The target was a bacterial DUF5659 domain-containing protein.

Target sequence: MSNKKYAYNYDIEECNQLFKRGVFPIGCGKHNKTGNVFLVFCVSSRYLKVLNDIRFINSQGAENNRTPR

Starting minibinder: GEESEEDRAFIRQLRRILRRARENKRYFIRRKRASGEEFDEEDEEAIRAGRKFLRRMERFLRRGNLYFTAEALAEFEED

All structures and outcomes here were computed, and none was confirmed by experiment.

## Variant 1: Glu71

The replacement p.Glu71Gly changed a binder loop residue that had no steady contact with the target. The prediction was essentially unmoved, and the starting design remained the incumbent. Gly71 made no lasting contact either, so the carboxylate seemed dispensable.

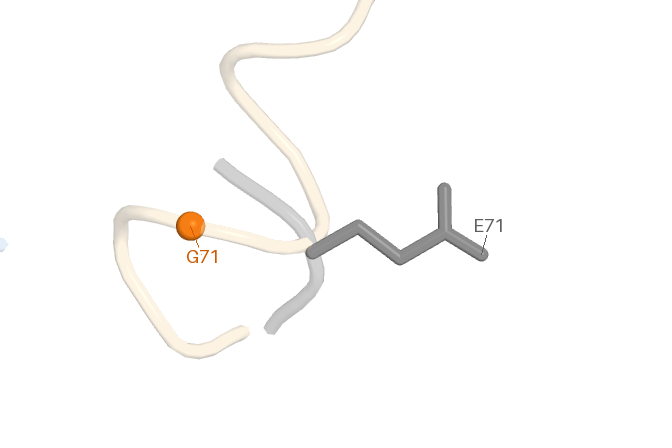
Close-up of p.Glu71Gly with the old binder laid onto the new pose, the old side chain gray and the new orange; target residues, blue in these views, are too distant to appear. Only one of the repeated predictions is pictured each time, with dashes for its possible hydrogen bonds; the text follows the consensus of the predictions, so the two can differ.

## Variant 2: Asn24 and Ala46

In binder helix 1, p.Asn24Asp altered a residue lying against target Phe19 and Lys20; in helix 2, p.Ala46Ser altered one resting on target Gly22. The variant ranked lower and was dropped. It could not be placed confidently on the target. Either the new charge or the new hydroxyl may have been costly to bury.

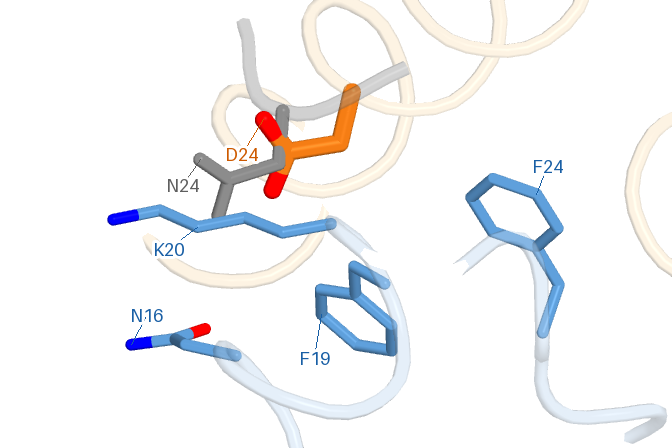
The p.Asn24Asp site with target Asn16, Phe19, Lys20 and Phe24.

## Variant 3: Leu73 and Phe76

Binder helix 3 received p.Leu73Glu and p.Phe76His, where the leucine had leaned on target Phe38 and the phenylalanine on Tyr8. The ranking hardly changed, and the incumbent stayed. Glu73 hydrogen-bonded to target Asn32, while His76 hydrogen-bonded to target Tyr10 and packed against His31. Polar contacts apparently made up for the lost hydrophobic ones.

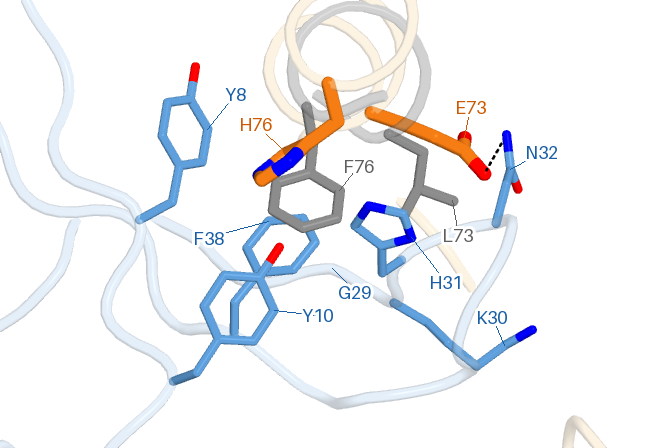
Replacements p.Leu73Glu and p.Phe76His near target Tyr8, Tyr10, His31, Asn32 and Phe38.

## Variant 4: Ala72

With p.Ala72Leu, a helix 3 residue lacking stable target contacts grew larger. The variant came out level and was not kept. Leu72 only grazed target Gly27 and Cys28, probably burying little surface. Elsewhere, binder Phe76 reached target Tyr6, and binder Glu6 lost its salt bridge to target Lys30.

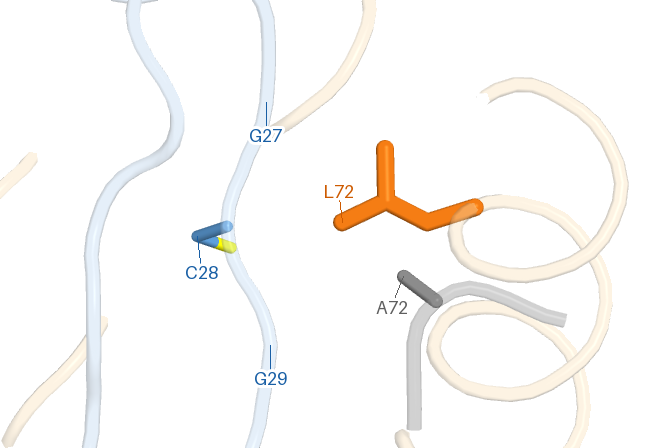
Overlay of the old binder on the new pose at p.Ala72Leu, with target Gly27, Cys28 and Gly29.

## Variant 5: Phe53 and Leu73

This variant paired p.Phe53Tyr, at a helix 2 ring covering target Pro25 and Gly27, with p.Leu73Asn, at the leucine against target Phe38. It came out behind in the prediction and was discarded. No reliable pose emerged. Position 73 had already accepted a polar residue, which cast suspicion on the tyrosine hydroxyl without proving it responsible.

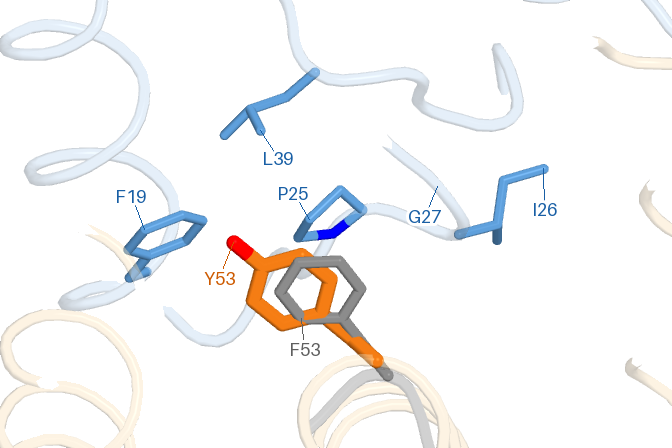
The p.Phe53Tyr site with target Phe19, Pro25, Ile26, Gly27 and Leu39.

## Variant 6: Tyr67 and Glu71

Here p.Tyr67Pro joined p.Glu71Gly, both at binder loop positions without persistent target contacts. The modelled interface improved, and this became the incumbent. Neither new residue engaged the target, and the salt bridge from binder Glu6 to target Lys30 disappeared, so contacts did not explain the gain. Since Gly71 alone had been neutral, the proline probably mattered, perhaps by restricting the loop's shape, alone or with the glycine.

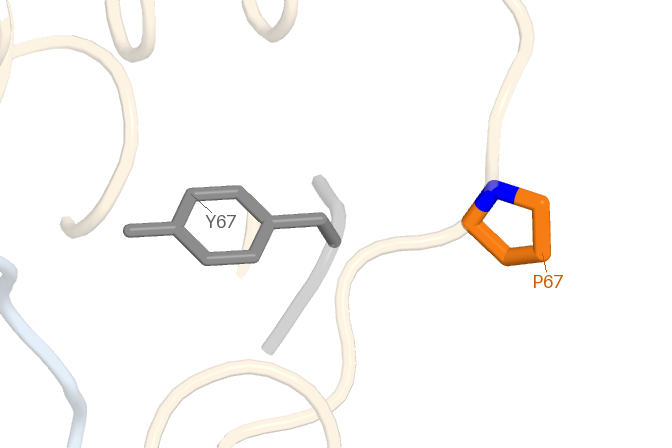
The p.Tyr67Pro site with the old binder laid onto the new pose and no target residue near enough to draw.

## Variant 7: Asp7 and Arg20

Helix 1 took p.Asp7Gln and p.Arg20Ile. The aspartate had brushed target Lys30, and the arginine had lain along target Asn16. The variant ranked far lower and was rejected. Its placement on the target was uncertain. A short, branched isoleucine may have suited this polar patch poorly, though losing the negative charge near Lys30 could also have hurt.

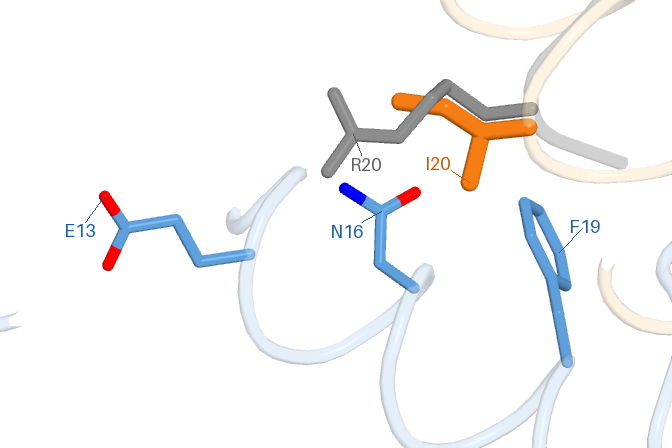
The p.Arg20Ile site with target Glu13, Asn16 and Phe19.

## Variant 8: Ala49

In helix 2, p.Ala49His replaced a methyl group that just reached target Pro25. The modelled interaction was about as strong as before, and the incumbent stood. His49 only skimmed target Phe24 and Pro25, suggesting an edge position with spare room but little to gain.

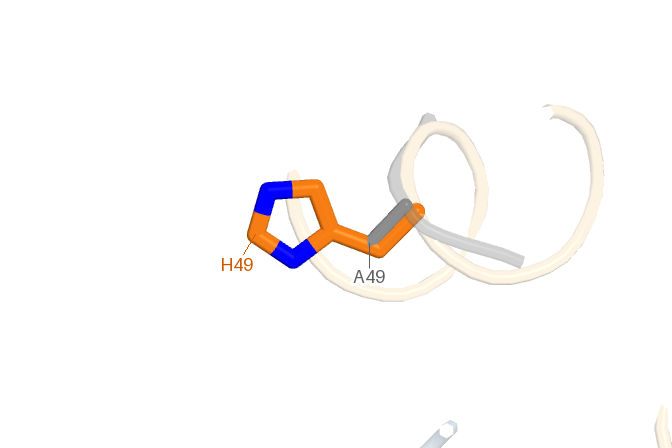
Close-up of p.Ala49His, with no target residue near enough to draw.

## Variant 9: Asn24 and Glu77

The replacement p.Asn24Tyr, at the binder residue against target Phe19 and Lys20, came with p.Glu77Ile, at a loop residue that grazed target Tyr6. The modelled interface deteriorated, and both were dropped. Tyr24 kept the same neighbours, and Ile77 settled on target Ile26 and Gly27, while binder Phe76 lost Ile26. Binder Ile17 and Ala70 gained contacts with target Phe19 and Phe38, respectively, so the contacts gave no clear explanation.

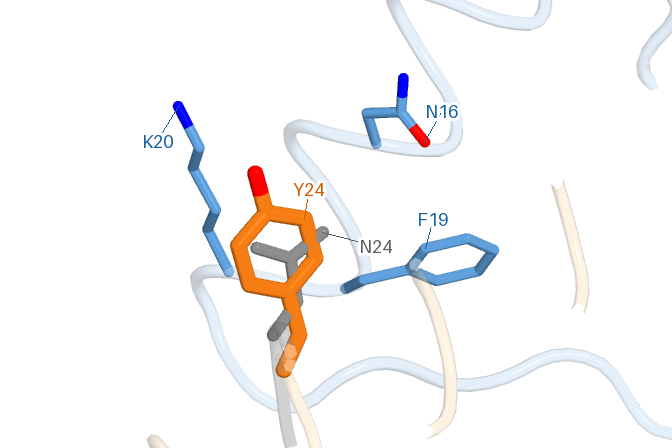
The p.Asn24Tyr site with target Asn16, Phe19 and Lys20.

## Variant 10: Phe28 and Glu42

In helix 1, p.Phe28Asp removed a ring lying on target Arg21 and Gly22, and in helix 2, p.Glu42Gln neutralised the salt-bridge partner of target Arg46. The variant came out far behind in the prediction and was set aside. It had no dependable pose. Losing the aromatic cover, the neighbouring charge pair or both could have been the cause.

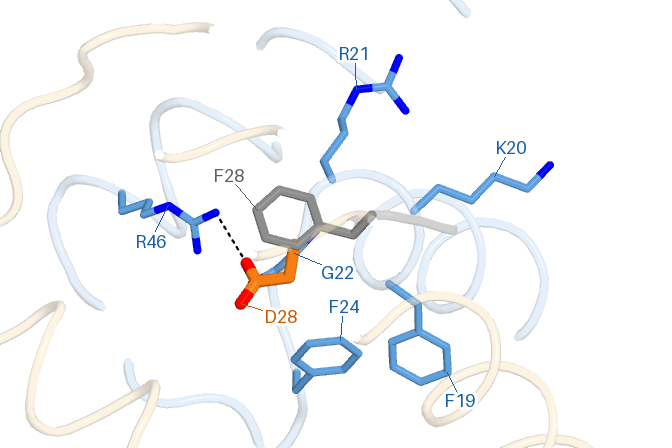
The p.Phe28Asp site with target Lys20, Arg21, Gly22 and Arg46 among its neighbours.

## Variant 11: Lys25

On its own, p.Lys25Arg exchanged a helix 1 side chain that rested on target Phe24. The modelled interaction got stronger, making this the new incumbent. Arg25 met the same ring, although binder Phe76 lost contact with target Ile26. The flat guanidinium group plausibly suited an aromatic partner better than lysine's amine, through stacking and cation–π attraction.

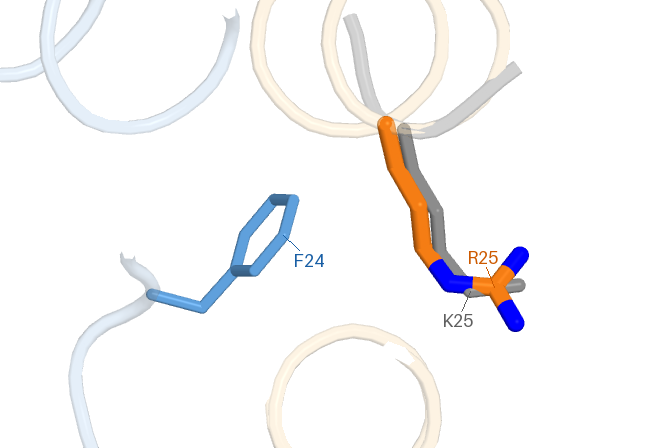
The p.Lys25Arg site beside target Phe24.

## Variant 12: Phe28 and Pro67

This variant combined p.Phe28Asn, at the ring on target Arg21 and Gly22, with p.Pro67Asp, at the binder loop proline that had no steady partner. It ranked lower, and the incumbent held. Asn28 touched target Lys20 instead, and Asp67 found no partner. Binder Ile17 gained target Phe19, but binder Asp43 lost a salt bridge to target Arg46. Reduced packing or a looser loop might have accounted for the decline.

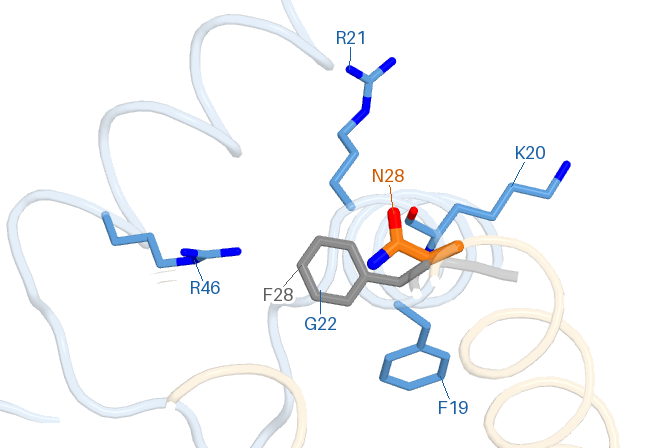
The p.Phe28Asn site with target Phe19, Lys20, Arg21, Gly22 and Arg46.

## Variant 13: Ile17 and Leu73

With p.Ile17Ala, helix 1 gave up a side chain nestled among target Ile12, Val37 and Leu39, while p.Leu73Met changed one that now only brushed target Tyr8. The modelled interaction got weaker, and neither was kept. Ala17 scarcely reached target Phe19, and Met73 still brushed Tyr8. An underfilled hydrophobic patch was the likelier cause, and new contacts from binder Glu6 and Asp7 to target Lys30 did not compensate.

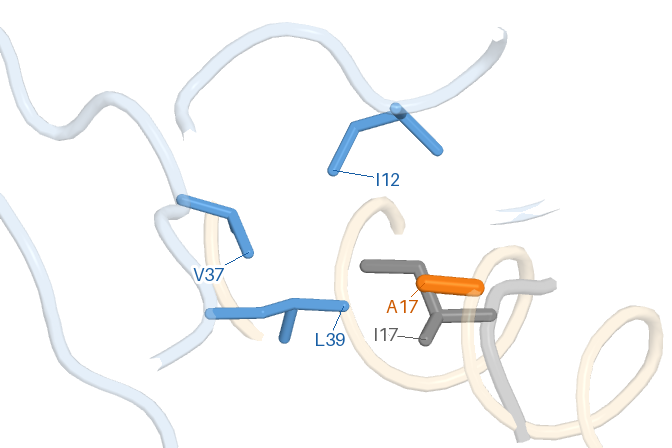
The p.Ile17Ala site with target Ile12, Val37 and Leu39.

## Variant 14: Lys32 and Asp79

Both p.Lys32Leu in helix 1 and p.Asp79Leu at the binder's C-terminus replaced charged residues without steady target contacts. The pair came out ahead in the prediction and was carried forward. Neither leucine held a contact with the target. Binder Asn24 lost a hydrogen bond to the backbone of target Asn16, and binder Asp43 lost its salt bridge to target Arg46, leaving the gain unexplained.

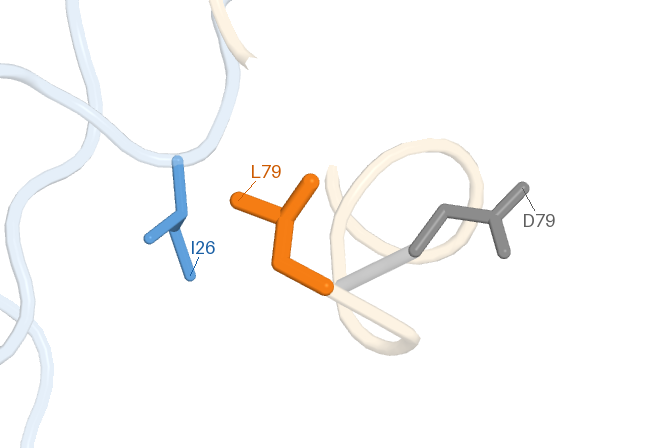
The p.Asp79Leu site with target Ile26.

## Variant 15: Phe28 and Ala70

The binder ring spanning target Lys20, Arg21 and Gly22 underwent p.Phe28Leu, alongside p.Ala70Ser at a loop residue whose backbone hydrogen-bonded to that of target Lys30. The modelled interface deteriorated, so the incumbent remained. The pose shifted, with Leu28 retaining only Gly22 and Ser70 lying against target Asn32 instead. Leucine may have been too small to stand in for the ring, though the lost backbone bond could have mattered as much.

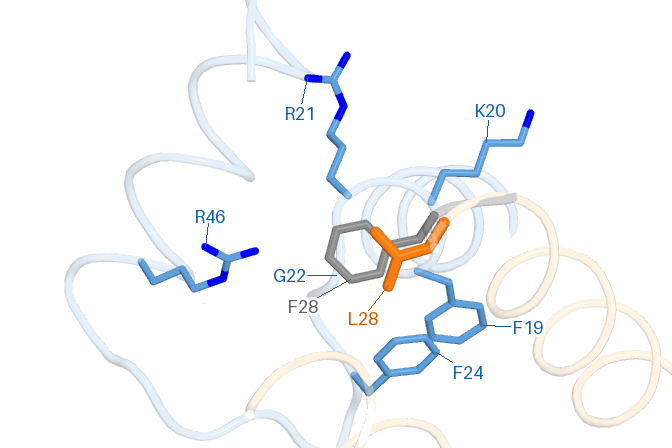
The p.Phe28Leu site with target Phe19, Lys20, Arg21, Gly22, Phe24 and Arg46.

## Variant 16: Leu66 and Glu75

The replacements p.Leu66Val, in a binder loop, and p.Glu75Gly, in helix 3, affected residues with no lasting hold on the target. The variant ranked about the same and was not adopted. The new residues made no steady contacts either, consistent with the small effect, although binder Glu42 stopped packing against target Arg46.

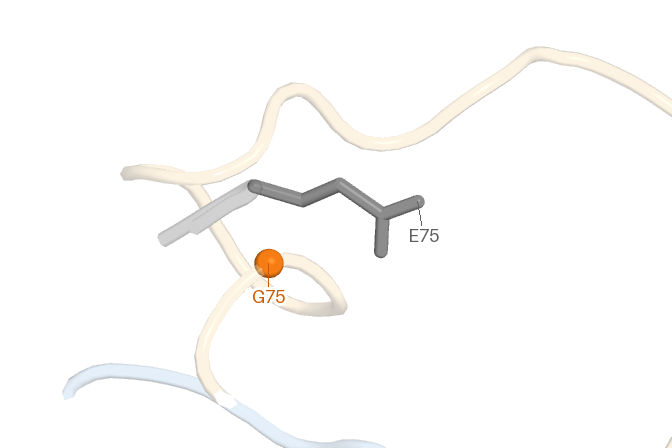
The p.Glu75Gly site with the old binder laid onto the new pose and no target residue within drawing range.

## The final design and the target's preferences

Variant 14 was the best overall, carrying p.Lys25Arg, p.Lys32Leu, p.Tyr67Pro, p.Glu71Gly and p.Asp79Leu. It ranked far higher than the start, and its interface was predicted with confidence.

Final sequence: GEESEEDRAFIRQLRRILRRARENRRYFIRRLRASGEEFDEEDEEAIRAGRKFLRRMERFLRRGNLPFTAGALAEFEEL

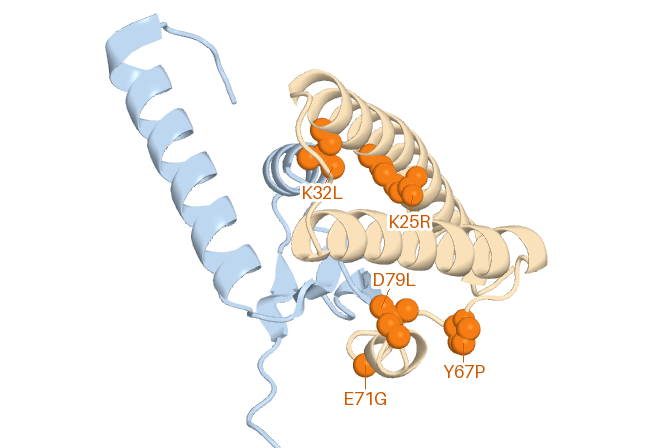
The final complex, with the target pale blue, the binder pale orange and side chains that differ from the start as orange spheres.

The predictions favored a hydrophobic centre supplied mainly by binder helix 1: a bulky aliphatic residue at 17 against target Ile12 and Leu39, and phenylalanine at 28 across target Lys20, Arg21 and Gly22. Arginine at binder position 25, against target Phe24, was the only improvement isolated by a single replacement. Binder Phe10, Leu14 and Met57 covered the target strand from Cys28 to Lys30 but were never varied, and binder Phe53 covered target Pro25.

Around that centre, the favored design placed acidic side chains at binder positions 7 and 42, opposite target Lys30 and Arg46. It kept binder Arg20 on target Asn16, Asn24 on target Phe19 and Lys20, and the Ala70 backbone paired with target Lys30. Proline at binder position 67 and the leucine pair at 32 and 79 accompanied gains without steady contacts, while helix 3 tolerated several changes.

The predictions argued against shrinking binder Ile17, giving up the Phe28 ring, or replacing Arg20, Asn24, Glu42 or Phe53 in the ways tried, although each of those warnings came from paired replacements.